Nanobody variants against a Cryosericum ferredoxin domain

The target is a (2Fe-2S) ferredoxin domain-containing protein from Cryosericum, possibly just one domain of it: MKSLYICMGSACHLKSAQSILDVFRRKIQEHQLEDVVELKGSFCLGMCAEAVPVKVNDTIVHGITVENASEMFDREVMPLIRGA

The starting nanobody, numbered sequentially rather than by an antibody scheme: QVQLQESGGGLVQAGGSLRLSCAASGNGIRIDPMGWYRQAPGKERELVAGIDSGGKAIYADSVKGRFTISRDNAKNTVYLQMNSLKPEDTAVYYCAVIVDYPGHPGVAEMYWGQGTQVTVSS

Predicted structure:
Amino acid sequence: MKSLYICMGSACHLKSAQSILDVFRRKIQEHQLEDVVELKGSFCLGMCAEAVPVKVNDTIVHGITVENASEMFDREVMPLIRGA
Amino acid sequence: QVQLQESGGGLVQAGGSLRLSCAASGNGIRIDPMGWYRQAPGKERELVAGIDSGGKAIYADSVKGRFTISRDNAKNTVYLQMNSLKPEDTAVYYCAVIVDYPGHPGVAEMYWGQGTQVTVSS
Repeated sequence: MKSLYICMGSACHLKSAQSILDVFRRKIQEHQLEDVVELKGSFCLGMCAEAVPVKVNDTIVHGITVENASEMFDREVMPLIRGA
Repeated sequence: QVQLQESGGGLVQAGGSLRLSCAASGNGIRIDPMGWYRQAPGKERELVAGIDSGGKAIYADSVKGRFTISRDNAKNTVYLQMNSLKPEDTAVYYCAVIVDYPGHPGVAEMYWGQGTQVTVSS
């Protein structure tokens, strides 16, 4: 079971983080990953940036926005979930 | 629905101490993590300290060594002990929690307290 964290505590990105969480929840359901990965919110100490930090266990994925969340899940996040 | 009850703010002289408390309640929820943010006039809201259900704490660099976060999991209550307070610590302090609902994966929500004023006079 891997943990997928979405930083929800950035003041600049509160709405974006929730939207990205919703996209990732749907992706997890579509790919039937409920037994493989647990989706969680987190606090982060990062400065406000253009994109929302996301982490799969200890690996950070940068550059995720509401607009690219679906593509970034398929391209960047899914390989970390499945790649052991 | 989640309710947050904050207490402990106020006016204190520089070098003094305050202890903030925030109790979270709600039916059918898991609360993890819990923490404190603050916002001074003209500044963005920033994370002060956070603590997960296992007791792992993180702190902003500006408060390390002076502030201590703790939680009581049985009461779903988070505490912030603020020592050696400085005028630059003056802000509205907000309790923040992330909750999810067992059996409904991916339904995580962030909740904020009403905020409590902390004023540190020089």

Every structure and every change in binding here is a prediction, not a measurement.

1. Problem: What happens on swapping valine 107 to threonine in the binder's CDR3? Solution: The variant scores above the start and becomes the working design. Val107 only grazes target Arg25, and Thr107 only grazes target Leu21. A polar side chain may suit this peripheral spot, but such faint contacts explain little.

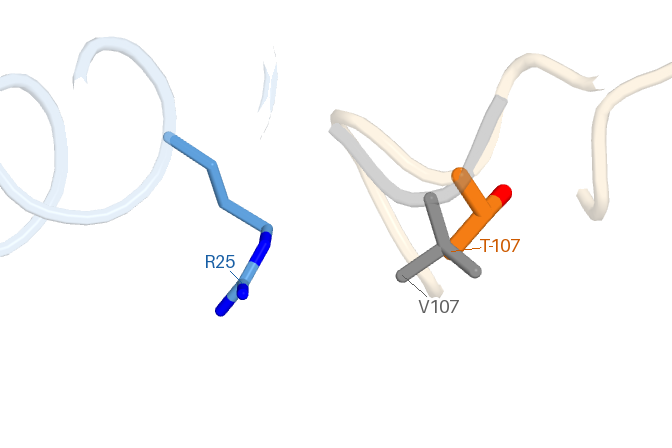
Valine 107 to threonine near target Arg25, with the old side chain gray, the new one orange and target residues blue. The close-ups each come from a single predicted structure, whose polar contacts are dashed; only those that persist from model to model count as bonds in the text.

2. Problem: How does changing histidine 104 to glutamate, in CDR3, compare? Solution: It scores level with the working design and is not kept. Neither residue holds a steady contact with the target, so the added charge apparently has nothing to act on.

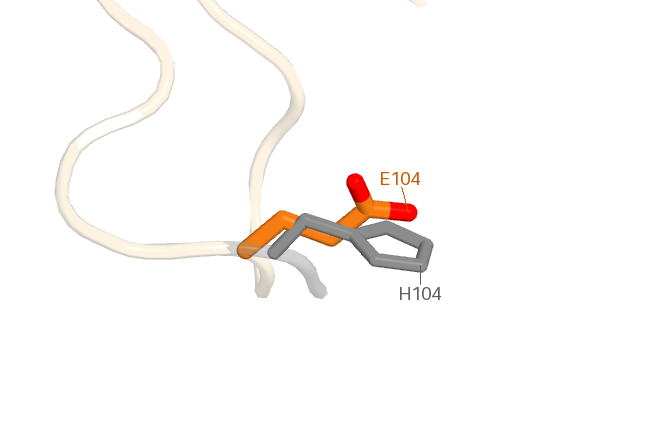
Histidine 104 to glutamate, with no target residue close enough to draw.

3. Problem: What follows from glycine 35 to tyrosine in CDR1 with isoleucine 98 to tyrosine in CDR3? Solution: The pair scores far below the working design and is dropped. Gly35 lies just within reach of target Phe43, while Ile98 rests against target Met8, Gly41, Ser42 and Phe43. The variant cannot be placed reliably on the target. Either ring might crowd this patch.

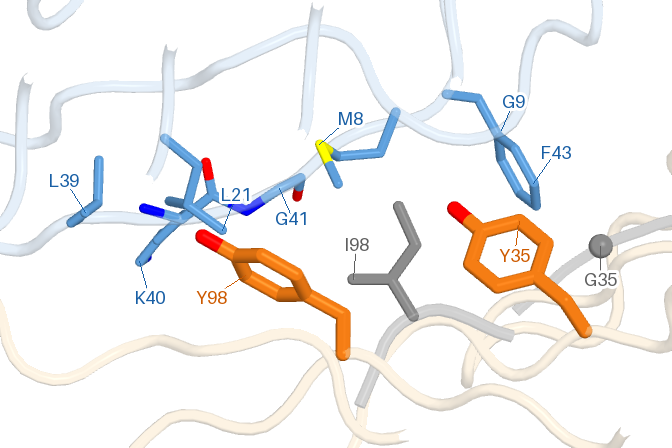
Isoleucine 98 to tyrosine and glycine 35 to tyrosine, with target Met8, Gly41 and Phe43 among the residues drawn.

4. Problem: What about arginine 30 to tyrosine in CDR1, plus alanine 96 to valine and methionine 110 to tyrosine in CDR3? Solution: Together they are predicted to impair binding greatly, and none is kept. Arg30 forms a salt bridge with target Glu38, Ala96 meets target Phe43, and Met110 lies against target Met8, Gly9, Leu14 and Phe43. No dependable binding position emerges afterward, and lost charge cannot be separated from added bulk.

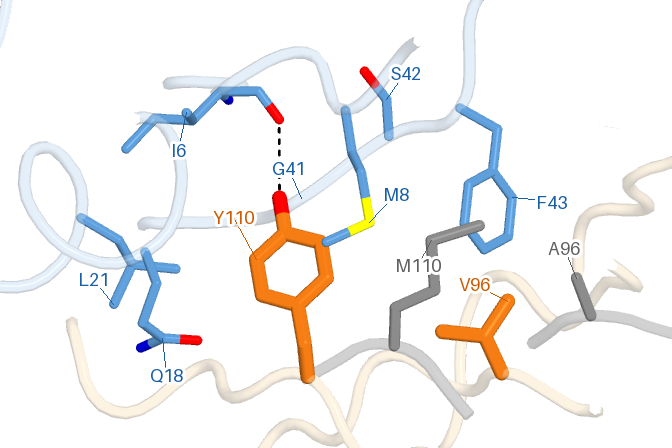
Methionine 110 to tyrosine and alanine 96 to valine, near target Met8, Gln18 and Phe43.

5. Problem: How does the binder fare with glycine 35 to asparagine, glycine 106 to aspartate and glutamate 109 to alanine? Solution: This variant falls far below the working design and is discarded. The original residues touch the target lightly: Gly35 at Phe43, and in CDR3, Gly106 at Leu21, Arg25 and Leu39, and Glu109 at Met8 and Gln18. The variant's placement is uncertain. Either glycine may supply needed space or backbone freedom.

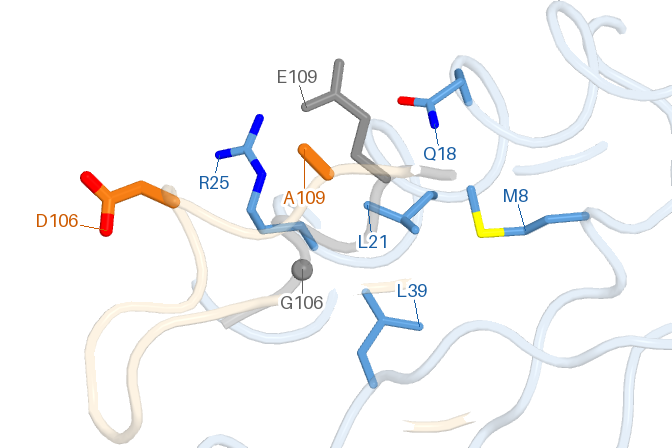
Glycine 106 to aspartate and glutamate 109 to alanine, laid onto the earlier design's pose near target Gln18, Leu21 and Arg25.

6. Problem: What does glycine 35 to serine do alone? Solution: Binding is predicted to be impaired, so Gly35 stays. Even this small side chain leaves the model unsure where the binder sits, suggesting little room beside target Phe43.

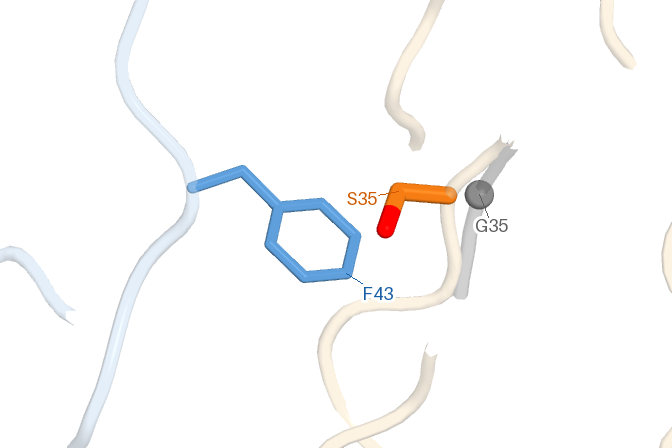
Glycine 35 to serine, laid onto the earlier design's pose beside target Phe43.

7. Problem: What is the effect of proline 105 to asparagine in CDR3? Solution: It scores below the working design and is set aside. Pro105 skims target Arg25, whereas Asn105 makes a hydrogen bond to the backbone of target Leu39. The contacts do not explain the decline, though the new bond may not repay the cost of taking an amide out of water.

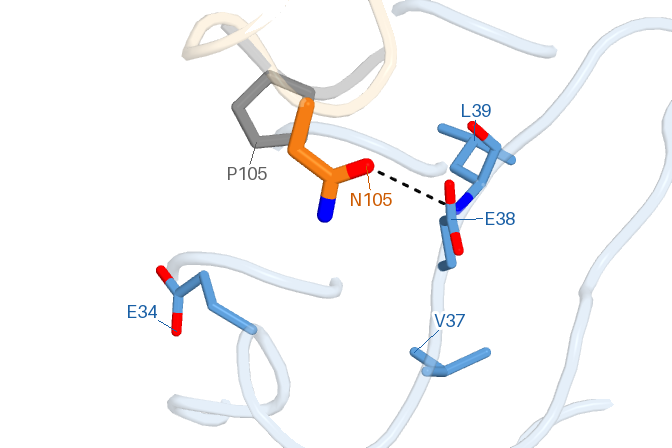
Proline 105 to asparagine, with target Glu34, Val37, Glu38 and Leu39.

8. Problem: What comes of pairing arginine 30 to tyrosine with alanine 96 to tyrosine? Solution: A large impairment of binding is predicted, and both swaps are dropped. The charge that pairs with target Glu38 disappears, and a ring replaces the methyl group facing target Phe43. Either could explain why the complex can no longer be modelled with confidence.

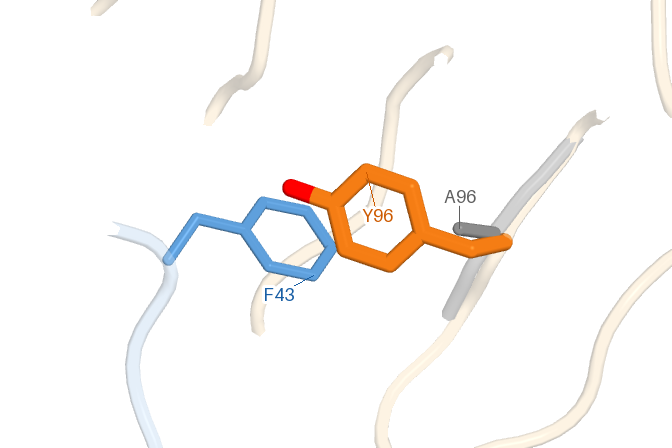
Alanine 96 to tyrosine, laid onto the earlier design's pose beside target Phe43.

9. Problem: How does proline 33 to aspartate, in CDR1, turn out? Solution: The variant scores below the working design, which keeps its proline. Pro33 leans on target Phe43. Asp33 keeps that contact, reaches target Ser42 and hydrogen-bonds to the Phe43 backbone. Burying a charge beside an aromatic ring may cost more than these additions return.

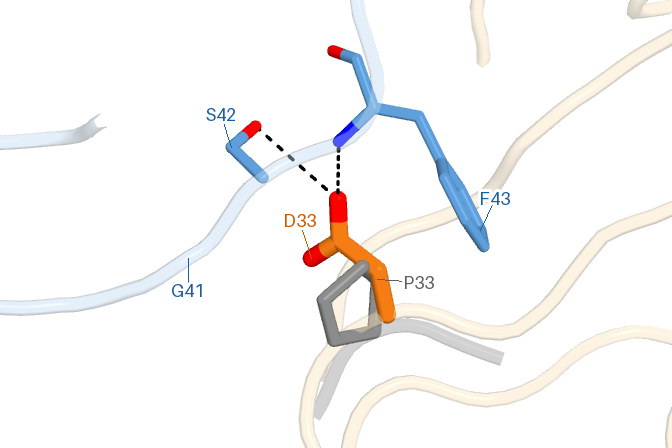
Proline 33 to aspartate, with target Gly41, Ser42 and Phe43.

10. Problem: What results from glycine 35 to alanine? Solution: This swap is predicted to impair binding and is not kept. The new methyl group turns a glancing touch on target Phe43 into firm contact, and binder Ile58 now reaches target Cys44. Since serine also falls short here, Phe43 probably needs the space that glycine leaves.

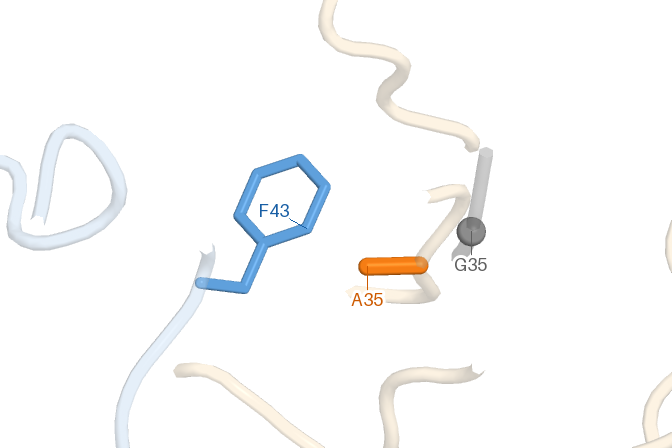
Glycine 35 to alanine beside target Phe43.

11. Problem: What does alanine 108 to valine do in CDR3? Solution: It is predicted to improve binding and joins the working design. Ala108 offers a backbone hydrogen bond to target Gln18; Val108 instead nestles against target Met8, Leu21 and Lys40. The branched side chain plausibly covers more nonpolar surface. Elsewhere, binder Lys56 loses a like-charge encounter with target Lys55, and binder Ile58 leaves target Phe43.

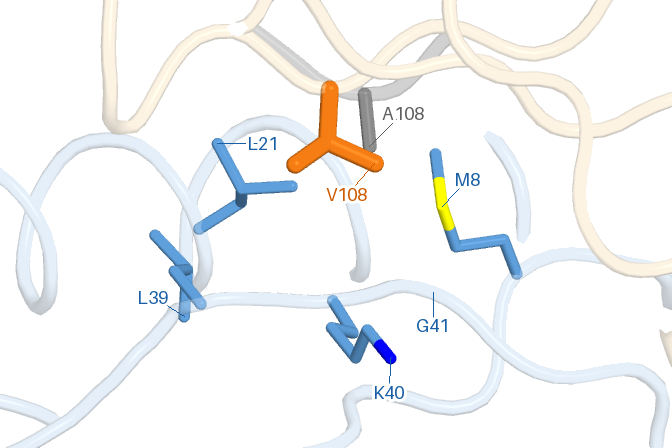
Alanine 108 to valine, with target Met8, Leu21 and Lys40 among the residues drawn.

12. Problem: Where does isoleucine 98 to methionine leave the binder? Solution: It scores far below the working design, so Ile98 remains. Both residues contact target Met8, Gly41, Ser42 and Phe43, but their neighbors shift. Binder Val108 loses target Met8 and binder Met110 loses target Gly9, while binder Tyr37, Ile58 and Trp112 gain contacts. The contacts hardly explain so large a drop; isoleucine's stiffer, branched shape may simply fit better.

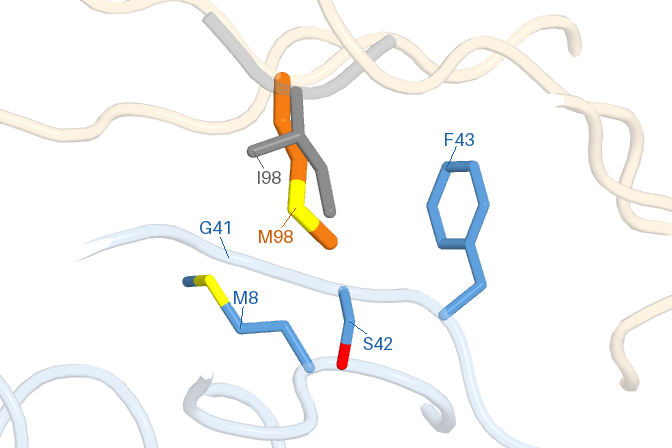
Isoleucine 98 to methionine, with target Met8, Gly41, Ser42 and Phe43.

13. Problem: What does histidine 104 to glutamate do with Val108 present? Solution: Predicted binding is essentially unchanged, and the working design stands. Once again, neither side chain steadily engages the target.

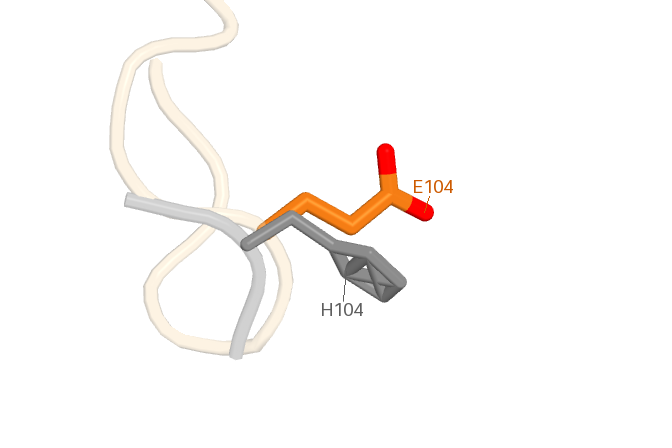
Histidine 104 to glutamate, again with no target residue in range.

14. Problem: What happens with aspartate 32 to glycine in CDR1 and aspartate 100 to alanine in CDR3? Solution: The pair scores below the working design and is dropped. Asp32 brushes target Gly41, and Asp100 sits near the like-charged target Glu38; neither replacement holds a contact. Binder Val108 and Met110 lose target Met8 and Gly9 respectively, although Met110 gains target Leu14 and binder Ile58 regains target Phe43. This rearrangement may outweigh any relief from repulsion.

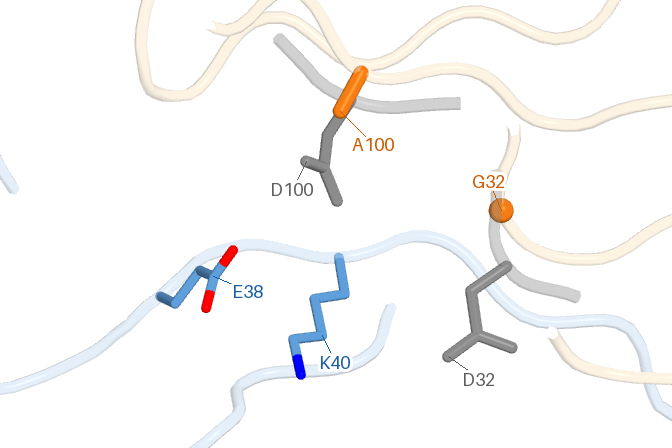
Aspartate 100 to alanine and aspartate 32 to glycine, near target Glu38 and Lys40.

15. Problem: How does arginine 30 to isoleucine compare? Solution: Impaired binding is predicted, and Arg30 is retained. The salt bridge to target Glu38 vanishes and Ile30 finds no lasting partner, suggesting that the charge pair is useful in this design.

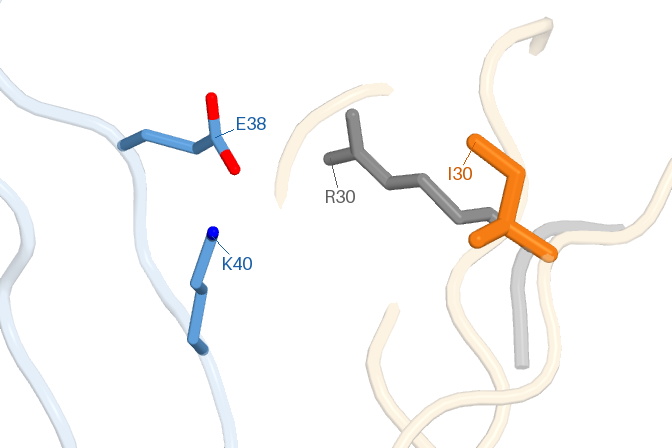
Arginine 30 to isoleucine, with target Glu38 and Lys40.

16. Problem: What follows from combining histidine 104 to glutamate, proline 105 to tryptophan and threonine 107 to arginine? Solution: The variant scores above the working design and replaces it. Pro105 has no steady partner by now, but Trp105 spreads across target Arg25, Ile28, Gln29, Glu34, Val37 and Leu39, hydrogen-bonding to the backbones of Glu34 and Val37. Glu104 remains free, and Arg107 gives up threonine's light touch on target Arg25. Binder Val108 also gains target Leu39, and binder Asp100 no longer crowds target Glu38. The broad ring seems the likeliest contributor, though no variant isolates it.

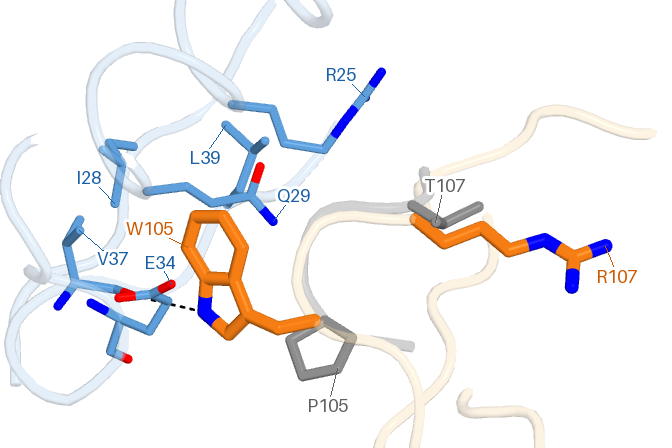
Proline 105 to tryptophan and threonine 107 to arginine, near target Arg25, Ile28, Glu34 and Leu39.

17. Problem: What do aspartate 100 to serine and glycine 103 to alanine do in CDR3? Solution: Together they are predicted to improve binding, and both are kept. Neither position steadily contacts the target before or after. Binder Trp105 takes over from Gly106 in making a backbone hydrogen bond to target Arg25, while binder Val108 gains one to target Gln18 and loses target Leu39. The benefit may be indirect, through the loop's shape.

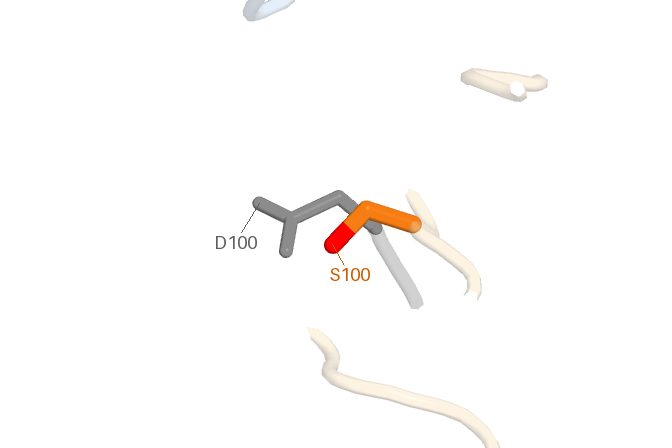
Aspartate 100 to serine, with no target residue close enough to draw.

This last variant is the best overall. It scores far above the start, has a confidently predicted interface, and carries Ser100, Ala103, Glu104, Trp105, Arg107 and Val108.

Its sequence is: QVQLQESGGGLVQAGGSLRLSCAASGNGIRIDPMGWYRQAPGKERELVAGIDSGGKAIYADSVKGRFTISRDNAKNTVYLQMNSLKPEDTAVYYCAVIVSYPAEWGRVEMYWGQGTQVTVSS

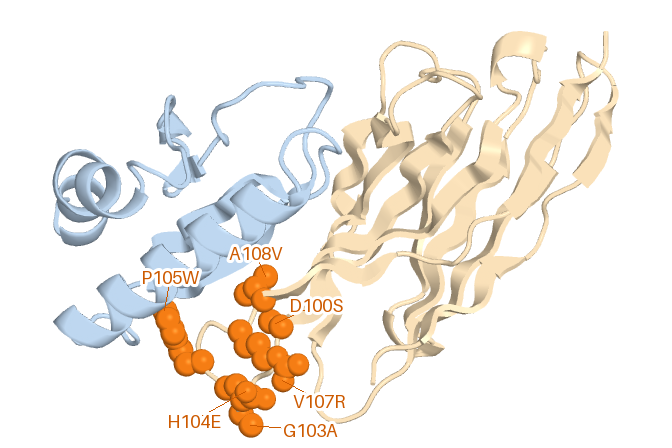
The final complex, with the target pale blue, the binder pale orange and side chains that differ from the start as orange spheres.

The predictions favor a snug, largely nonpolar cradle for target Phe43, built from binder Pro33, Tyr37, Leu47, Ala96, Ile98 and Met110, with Gly35 leaving room. Ile98 and Met110 also cover target Met8. Along the target's helix, they favor a branched hydrophobic residue at binder position 108 against Leu21 and, less certainly, a large aromatic at 105 against Arg25, Ile28 and Gln29. Arginine is preferred to isoleucine at binder position 30, although its salt bridge is not among the final contacts.

The predictions disfavor any side chain tried at binder position 35, aspartate at 33, methionine at 98 and asparagine at 105. Every combination that adds bulk around target Phe43 also fares poorly, and an extra contact or hydrogen bond alone does not ensure better predicted binding.